User: What surface of the target does this binder cover? The target is YdfG, an NADP-dependent 3-hydroxy acid dehydrogenase from Actinomycetota, and the design is an 89-residue minibinder.

Target: MSAAADDTCATSEPPRPPRTDPPVVLLTGATRGTGRAVAEGLHAAGWRVHALSRTPVRLPWLHEVACDLRYPEQVGPAVDRVASAAGGLDAVVTGGVVRAFGDVAALPLDDWREAVDVNLTSVLALVQSALPHLRRGGGRIVLMGSHAGSRFFEGGAAYCMTKASLKALAEVLLLEERVHGVRTTLLSPGAIANLPGDDSPTKMATSSVAQAVRWTLEAPDDTVVGELELRPARLPAHQAVSGLDRLQAV

Starting binder: GLSPAAREAERRLRAVLRANAGDSEDPDEKDAENVLRLVRIQARSGELAEIADTLEDIGFISTPEDIAVLEAYLRANAPGVEVSDYYRR

In silico complex, binder last:
């Protein structure tokens, strides 16, 4: 039967299957603060929002799968359950984090391992399991970085190193996955007003960060938002010179 | 030995750090202790401005009142730290 050939004589390849409708996003770190604002903003924009949650939020519109990012082996099966239940997956946003601080010389290895497992290993596990689903329609990945991934400080080795590593992951994913149409953004925010009632003029609202996430997920197919750095518009009265720049004073 | 003033300044700083919670997905009580450890580390060689900028950047202080609590902690617990009044201008 050749009826389809008569309808598509201008093209030699079948079109890629469409994304889900409404589109499906999987979040980590959606319980409160910025991650909650991302979930809410995407829900209001018409996305079907799924989350990996250690502690369930139990909102009627949020589809949760139990997952503890301290144990990255839980992530793959959880992603598969989301994709099966939703009938596909169009985007992921990685927002889970643990902060560990200490001098390099004395940082407890258990604190280091937890930071690596949550901030880096679980992110890799999520991406690995999501990629087969994201490739179907040319999906999107947002890796939630931090200014701490490029602005380093004493005591910050574990946090800074794990956040800095996400830049390498984002770039390698763009190179490897471009042939599948999967696009990756590293989003690096500064200070965010994560608690209810925090109206600090020197922090970004969680909704401002959520708006940026939405914008990157909804970027046109001909465009990659590679990195997006967000800073509060109102700066504190004083700004310290960052890390190694202090060592270059004359 | 910490003096009563040093203990009170530390107690107030802990309360500020807890109230802000930073950018943690699932904040817990050890977040404030982790950040207090960071403050102690930076206090050995830094200045109020550098410490405040770090804590603002990761979301654990936010208001001039928060900075005043950090300053009082540093004056009482880290007397070698350079503390400037420019935050009050």
């Amino acid at each position: 039967m050749s009826a389809a050939a008569d309808d598509t004589c201008a093209t030699s390849e079948p079109p890629r299957p469409p994304r889900t409708d409404p589109p499906v996003v999987l979040l980590t770190g959606a319980t409160r603060g910025t991650g909650r604002a991302v979930a809410e903003g995407l829900h209001a924009a018409g996305w079907r929002v799924h989350a990996l949650s250690r502690t369930p939020v139990r909102l009627p519109w949020l589809h949760e799968v139990a997952c503890d990012l301290r144990y990255p082996e839980q992530v793959g099966p959880a992603v598969d359950r989301v994709a099966s239940a939703a009938g596909g997956l169009d985007a992921v946003v990685t927002g889970g984090v643990v902060r560990a601080f200490g001098d390099v010389a004395a940082l407890p290895l258990d604190d280091w391992r937890e930071a690596v497992d949550v901030n880096l290993t679980s992110v890799l596990a999520l991406v690995q399991s999501a990629l087969p689903h994201l490739r179907r329609g040319g999906g999107r990945i947002v890796l939630m970085g931090s200014h701490a991934g490029s602005r380093f400080f004493e005591g910050g080795a574990a946090y800074c190193m794990t956040k800095a590593s996400l830049k390498a992951l984002a770039e390698v994913l763009l190179l490897e996955e471009r042939v599948h149409g999967v696009r990756t953004t590293l989003l690096s925010p500064g200070a965010i007003a994560n608690l209810p009632g925090d109206d600090s003029p020197t922090k970004m609202a969680t909704s401002s960060v959520a708006q940026a996430v939405r914008w990157t997920l909804e970027a046109p197919d001909d465009t990659v938002v590679g990195e997006l750095e967000l800073r509060p518009a109102r700066l504190p009265a004083h700004q310290a010179v960052s890390g190694l720049d202090r060592l270059q004073a004359v | 030995g910490l003096s009563p003033a040093a203990r009170e300044a530390e107690r107030r700083l802990r309360a500020v750090l807890r109230a802000n919670a930073g950018d943690s997905e699932d904040p817990d009580e050890k977040d404030a202790e982790n950040v207090l450890r960071l403050v102690r580390i930076q206090a050995r060689s830094g200045e109020l401005a550098e410490i405040a900028d770090t804590l603002e950047d990761i979301g654990f202080i936010s208001t001039p009142e928060d900075i005043a609590v950090l300053e009082a902690y540093l004056r009482a617990n880290a007397p070698g730290v350079e503390v400037s009044d420019y935050y009050r201008r």

Expert: Mostly loops. The binder's second and third helices lie across the target's Phe101, Phe153 and Gly155, and salt bridges form around that patch with target residues such as Arg99, Asp103, Glu114, Arg151 and Arg246. A binder loop also reaches the target's Arg32 and Arg54. All structures and binding effects here are computed from a model's assessment of the interface, not measured.

User: What happens in the first round, when binder loop residue Asp23 goes to Ala?

Expert: Predicted binding is about the same. Asp23 forms a salt bridge with the target's Arg99, while Ala only grazes Arg32, so that bridge seems dispensable. The starting design remains the best so far.

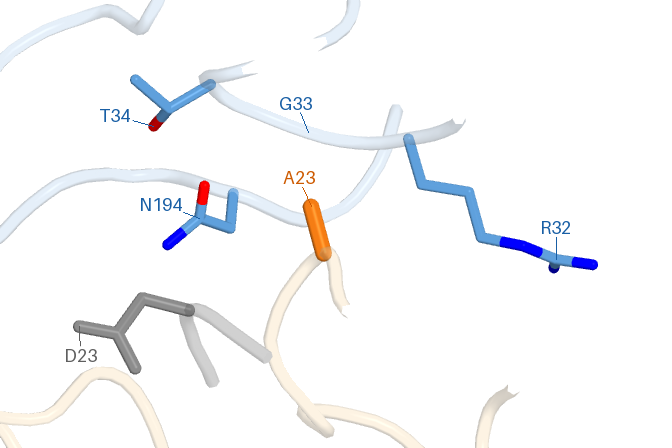
Asp23 to Ala, with the old side chain in gray overlaid on the new pose, the new one in orange, and target residues including Arg32 and Asn194 in blue. Dashes in these pictures mark polar contacts in a single prediction; some don't hold up in repeat predictions, and the text doesn't count them.

User: And Arg37 to Pro, in the binder's second helix?

Expert: It is predicted to be harmless, but brings no gain and is not kept. Arg37 hydrogen-bonds to the backbone of the target's Phe101. Proline cannot do that and usually strains a helix, but the variant's pose is too uncertain to explain the tolerance.

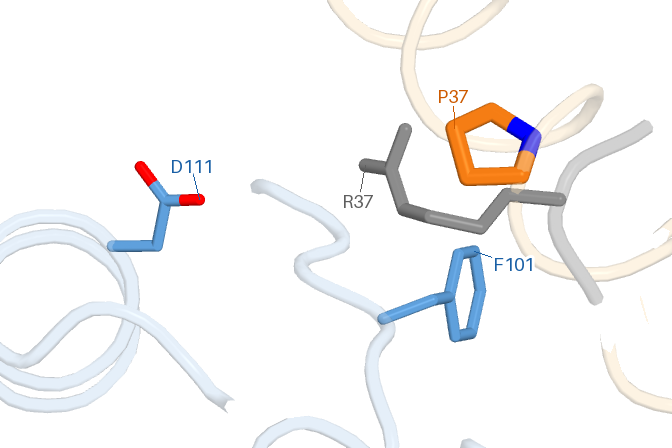
Arg37 to Pro, with the target's Phe101 and Asp111.

User: What about Arg37 to Leu?

Expert: This variant is predicted to bind more weakly and is dropped. It also lacks a reliable pose. Leucine cannot make the bond to the target's Phe101, but neither can proline, so that loss alone does not explain the result.

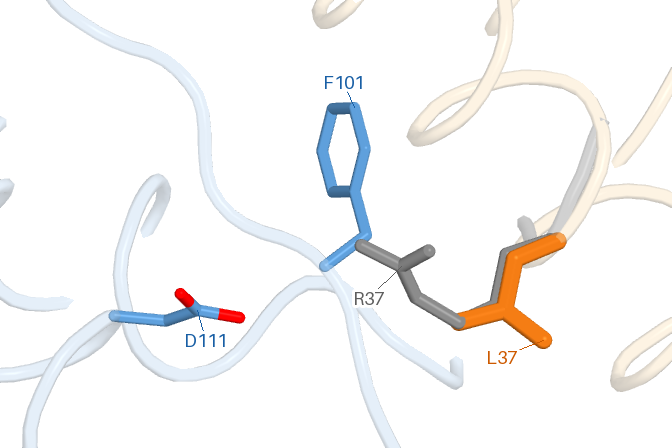
Arg37 to Leu, overlaid on the earlier pose beside the target's Phe101 and Asp111.

User: How does Phe60 to Asp fare, in the loop after the binder's third helix?

Expert: Predicted affinity is lower, so Phe60 stays. Its ring rests against the target's Arg99. A small carboxylate probably cannot replace that broad contact, though the variant cannot be placed with confidence.

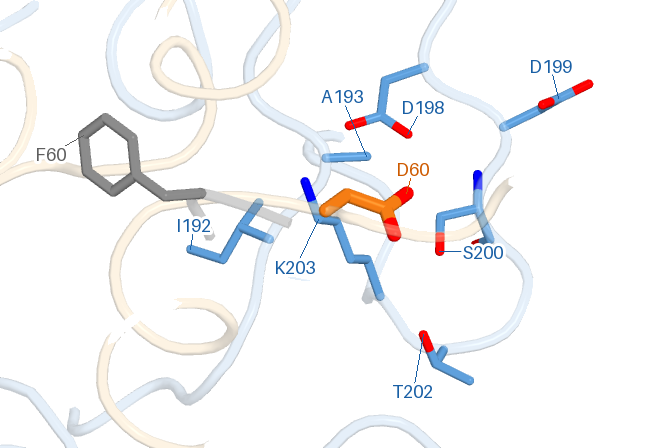
Phe60 to Asp, overlaid on the earlier pose near the target's Ile192, Asp198, Asp199 and Lys203.

User: What does Asp57 to Met do in the binder's third helix?

Expert: Predicted binding is far stronger, making this the best design so far. Asp57 has a salt bridge with the target's Arg151, whereas Met lies against His147, Ala148, Arg151 and Phe153. A flexible, nonpolar chain appears to suit this partly aromatic site better than a charge. The pose also shifts: binder Glu25 leaves the target's Gly29 for Arg54, Leu69 and Val97, and binder Asp26 loses its bridge to Arg54.

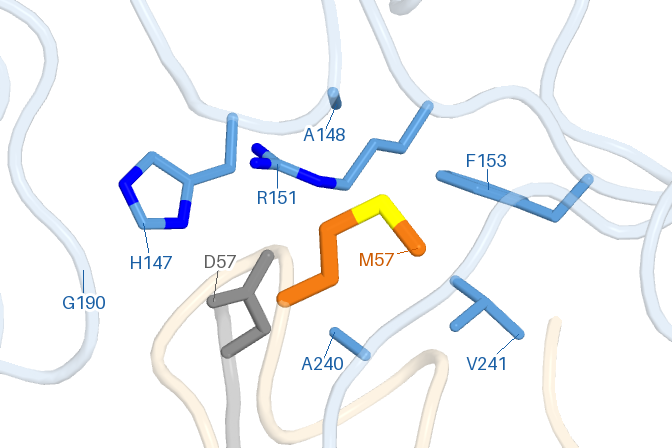
Asp57 to Met, among the target's His147, Ala148, Arg151 and Phe153.

User: With Met57 carried forward, what about Pro27 to Tyr in the binder's loop?

Expert: The mutation is predicted to be harmful and is discarded. Proline brushes the target's Arg32 and Arg54, while tyrosine finds no lasting partner. Binder Glu25 also loses the target's Leu69, Gly96 and Val97, so proline may help shape the loop.

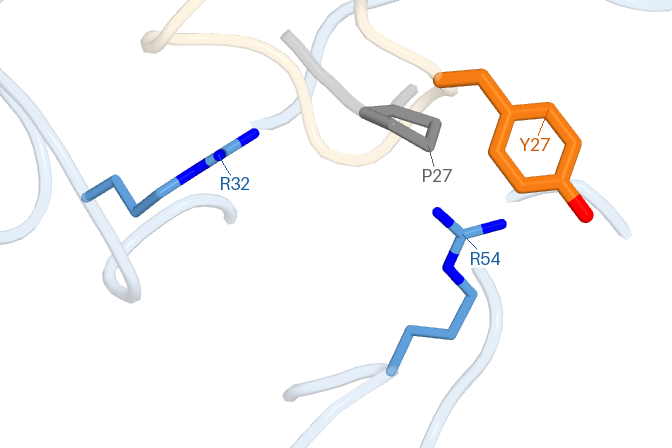
Pro27 to Tyr, with the target's Arg32 and Arg54.

User: And Glu25 to Gln, in that same loop?

Expert: Predicted binding is weaker, so Glu25 stays. Gln keeps the backbone hydrogen bonds to the target's Arg54 and Val97 and the surrounding packing, even adding Val118. The contacts do not explain the drop, although losing a negative charge near Arg54 might.

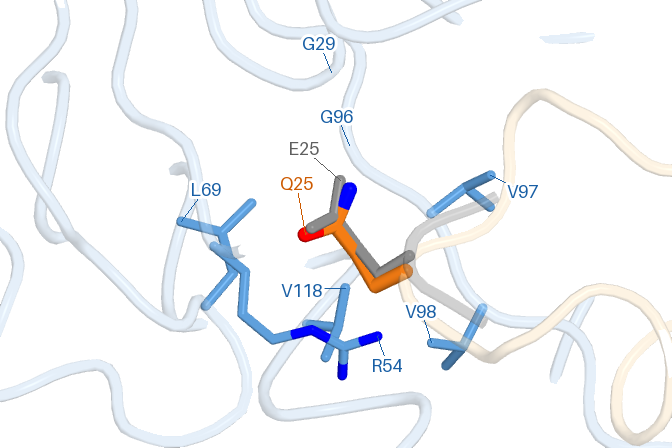
Glu25 to Gln, with the target's Arg54, Leu69, Val97 and Val118.

User: What about its neighbour, Ser24 to Ile?

Expert: Predicted affinity is essentially unchanged, and Ser24 is retained. Serine hydrogen-bonds with the target's Arg32 and Val97, while Ile only skims Arg32 and Arg99. The pose shifts, and new bonds from binder Glu25 to the target backbone at Arg54 and Thr55 may offset the losses.

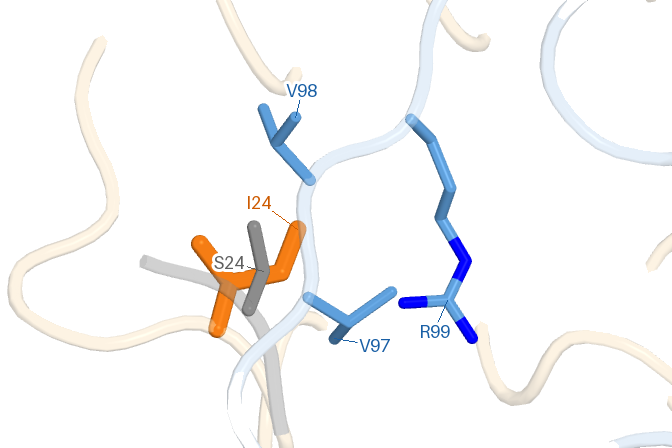
Ser24 to Ile, beside the target's Val97, Val98 and Arg99.

User: How does Ala19 to Phe do, in the binder's first helix?

Expert: The variant is predicted to bind much more weakly and is set aside. Ala hardly reaches the target's Leu195. Phe packs against it, but binder Glu25 loses the target's Leu69, Gly96 and Val97, suggesting that the added bulk displaces the loop.

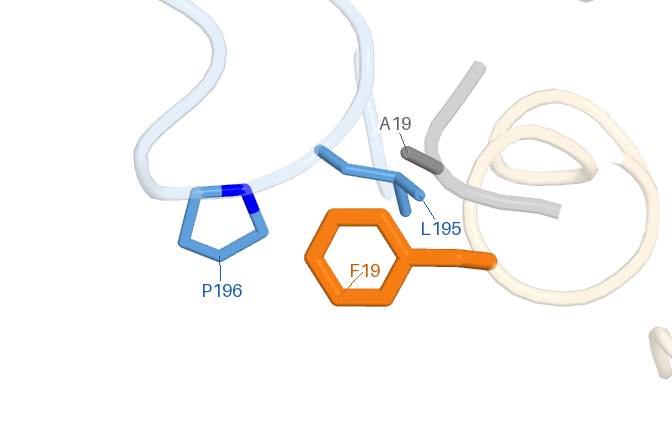
Ala19 to Phe, with the target's Leu195 and Pro196.

User: And Ile41 to Phe, in the binder's second helix?

Expert: Predicted affinity is far lower, so Ile41 stays. It sits against the target's Gly102 and Gly155, whereas Phe contacts Asp103 instead. Glycines let a helix approach closely, and the ring is probably too large for that space.

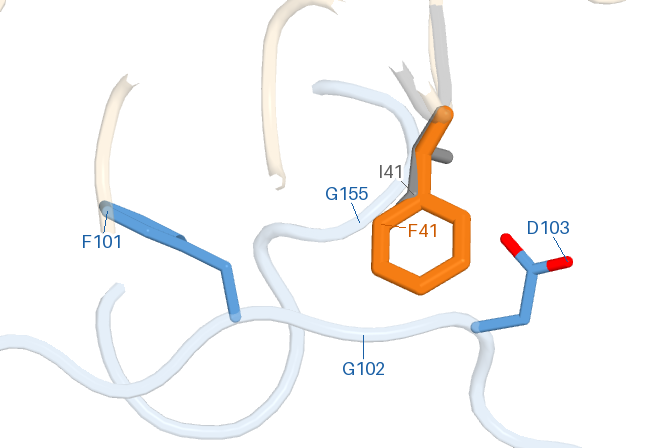
Ile41 to Phe, with the target's Gly102, Asp103 and Gly155.

User: What comes of Asn34 to Glu, on the same helix?

Expert: It is predicted to be very harmful and is not kept. Asn hydrogen-bonds to the backbone of the target's Arg99. Glu touches Phe101, but lacks the amide's hydrogen-bond donor and brings a negative charge close to the target's Asp111. Both could contribute, and the pose shifts too.

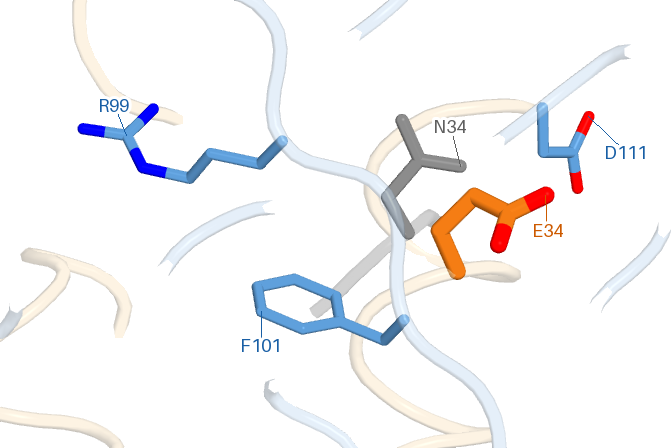
Asn34 to Glu, with the target's Arg99, Phe101 and Asp111.

User: Back in the binder's first helix, what about Ala19 to Met?

Expert: Predicted binding is weaker, and Ala19 stays. Like Ala, Met only grazes the target's Leu195. Polar contacts appear elsewhere, but binder Glu25 again loses its packing on the target's Leu69 and Gly96. As with Phe, a larger residue may disturb the loop.

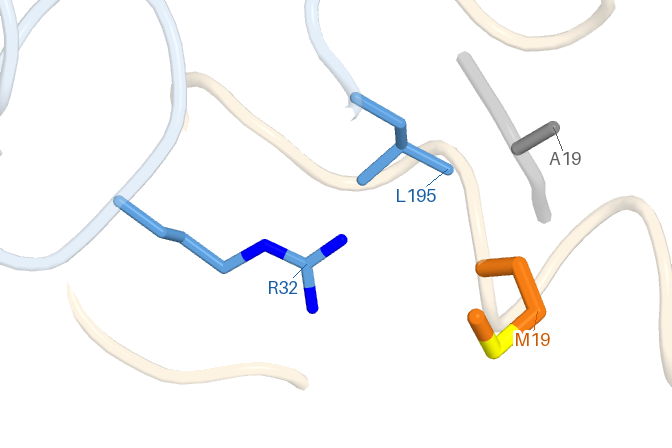
Ala19 to Met, with the target's Arg32 and Leu195.

User: How about Ala49 to Gln, in the binder's third helix?

Expert: This variant is predicted to bind more tightly and becomes the best design so far. Ala scarcely reaches the target's His238. The longer Gln both packs against it and hydrogen-bonds to it, which plausibly accounts for the gain.

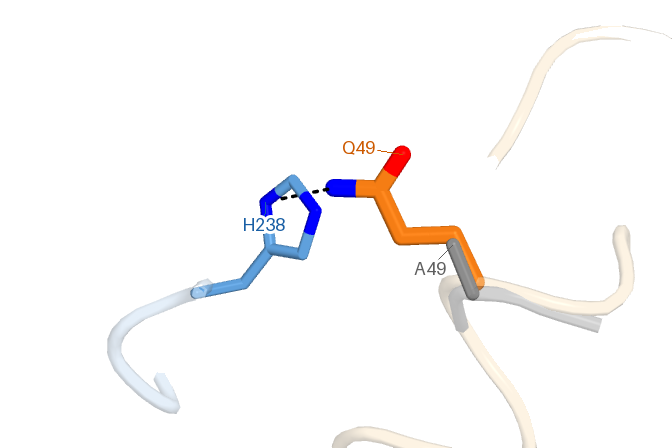
Ala49 to Gln, beside the target's His238.

User: On that design, what does Ile61 to Ser do in the loop after the third helix?

Expert: It is predicted to be helpful and is carried forward. Ile has no consistent target contact, while Ser touches the target's Leu195 and hydrogen-bonds to Asp198. A small hydroxyl seems suited to that acidic neighbour, though contacts also rearrange around binder Asn20 to Glu25.

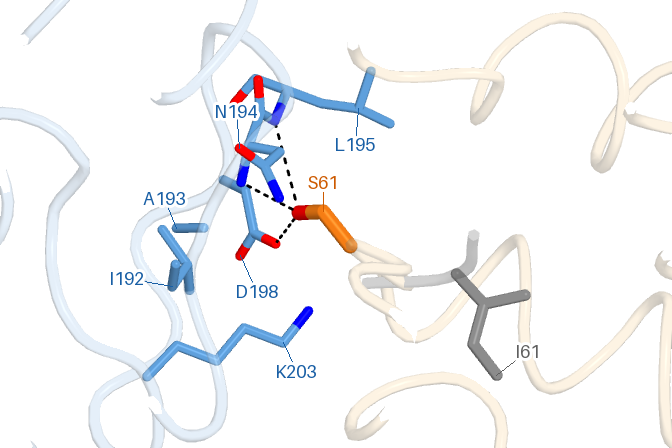
Ile61 to Ser, with the old binder overlaid on the new pose near the target's Leu195, Asp198 and Lys203.

User: With Ser61 in place, what about binder Gln49 to Ala?

Expert: Predicted affinity is lower, so Gln49 stays. Here both residues simply pack against the target's His238, so the earlier hydrogen bond cannot be the whole explanation. Binder Glu25 loses contacts while Asp26 and Lys30 gain salt bridges, suggesting that Gln influences how the binder sits.

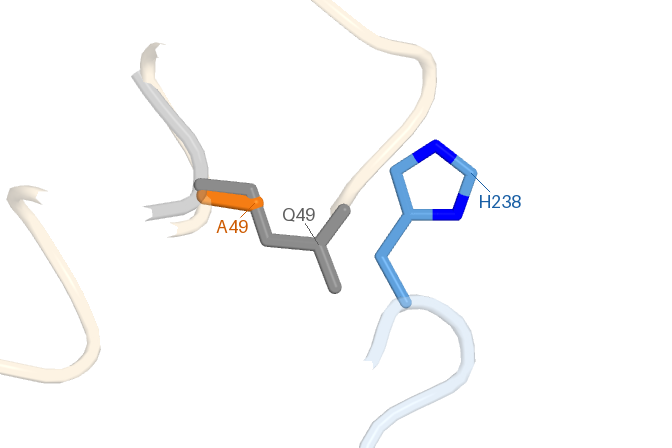
Gln49 to Ala, beside the target's His238.

User: Which design ranks highest across the rounds?

Expert: The one combining Asp57 to Met, Ala49 to Gln and Ile61 to Ser. Its predicted binding is far stronger than the starting design's, and its interface is modelled with confidence.

Final binder: GLSPAAREAERRLRAVLRANAGDSEDPDEKDAENVLRLVRIQARSGELQEIADTLEMIGFSSTPEDIAVLEAYLRANAPGVEVSDYYRR

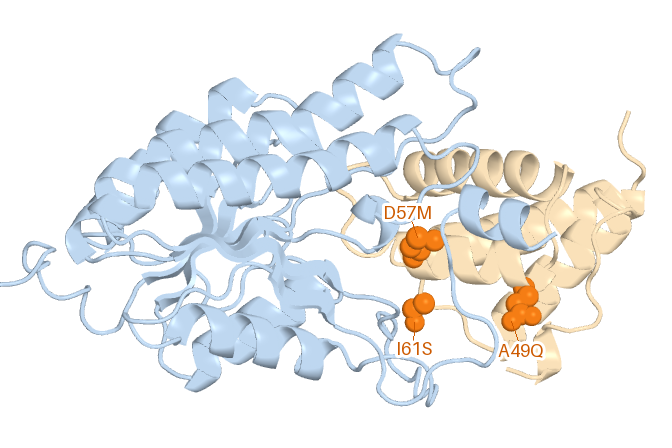
The final complex, with the target in pale blue, the binder in pale orange and the side chains that differ from the start as orange spheres.

User: So what does this target want from a binder?

Expert: The predictions favor a nonpolar centre, with binder Leu38, Ile41, Met57 and Ile58 covering the target's Phe101, Phe153 and nearby glycines. Position 57 does much better with flexible Met than with Asp, and position 41 with Ile than with Phe.

Around that centre, they favor well-placed polar groups: binder Asn34 at the backbone of target Arg99, Gln49 at target His238, and Ser61 at target Asp198. They also favor the binder's aromatic Phe60 against target Arg99, and its acidic Glu25 near target Arg54 and Val97. Binder positions 23 and 24 appear more forgiving.

On the binder, the predictions argue against bulk at 19 or 41, a negative charge at 34 or 60, and replacing Pro27 with Tyr or Arg37 with Leu.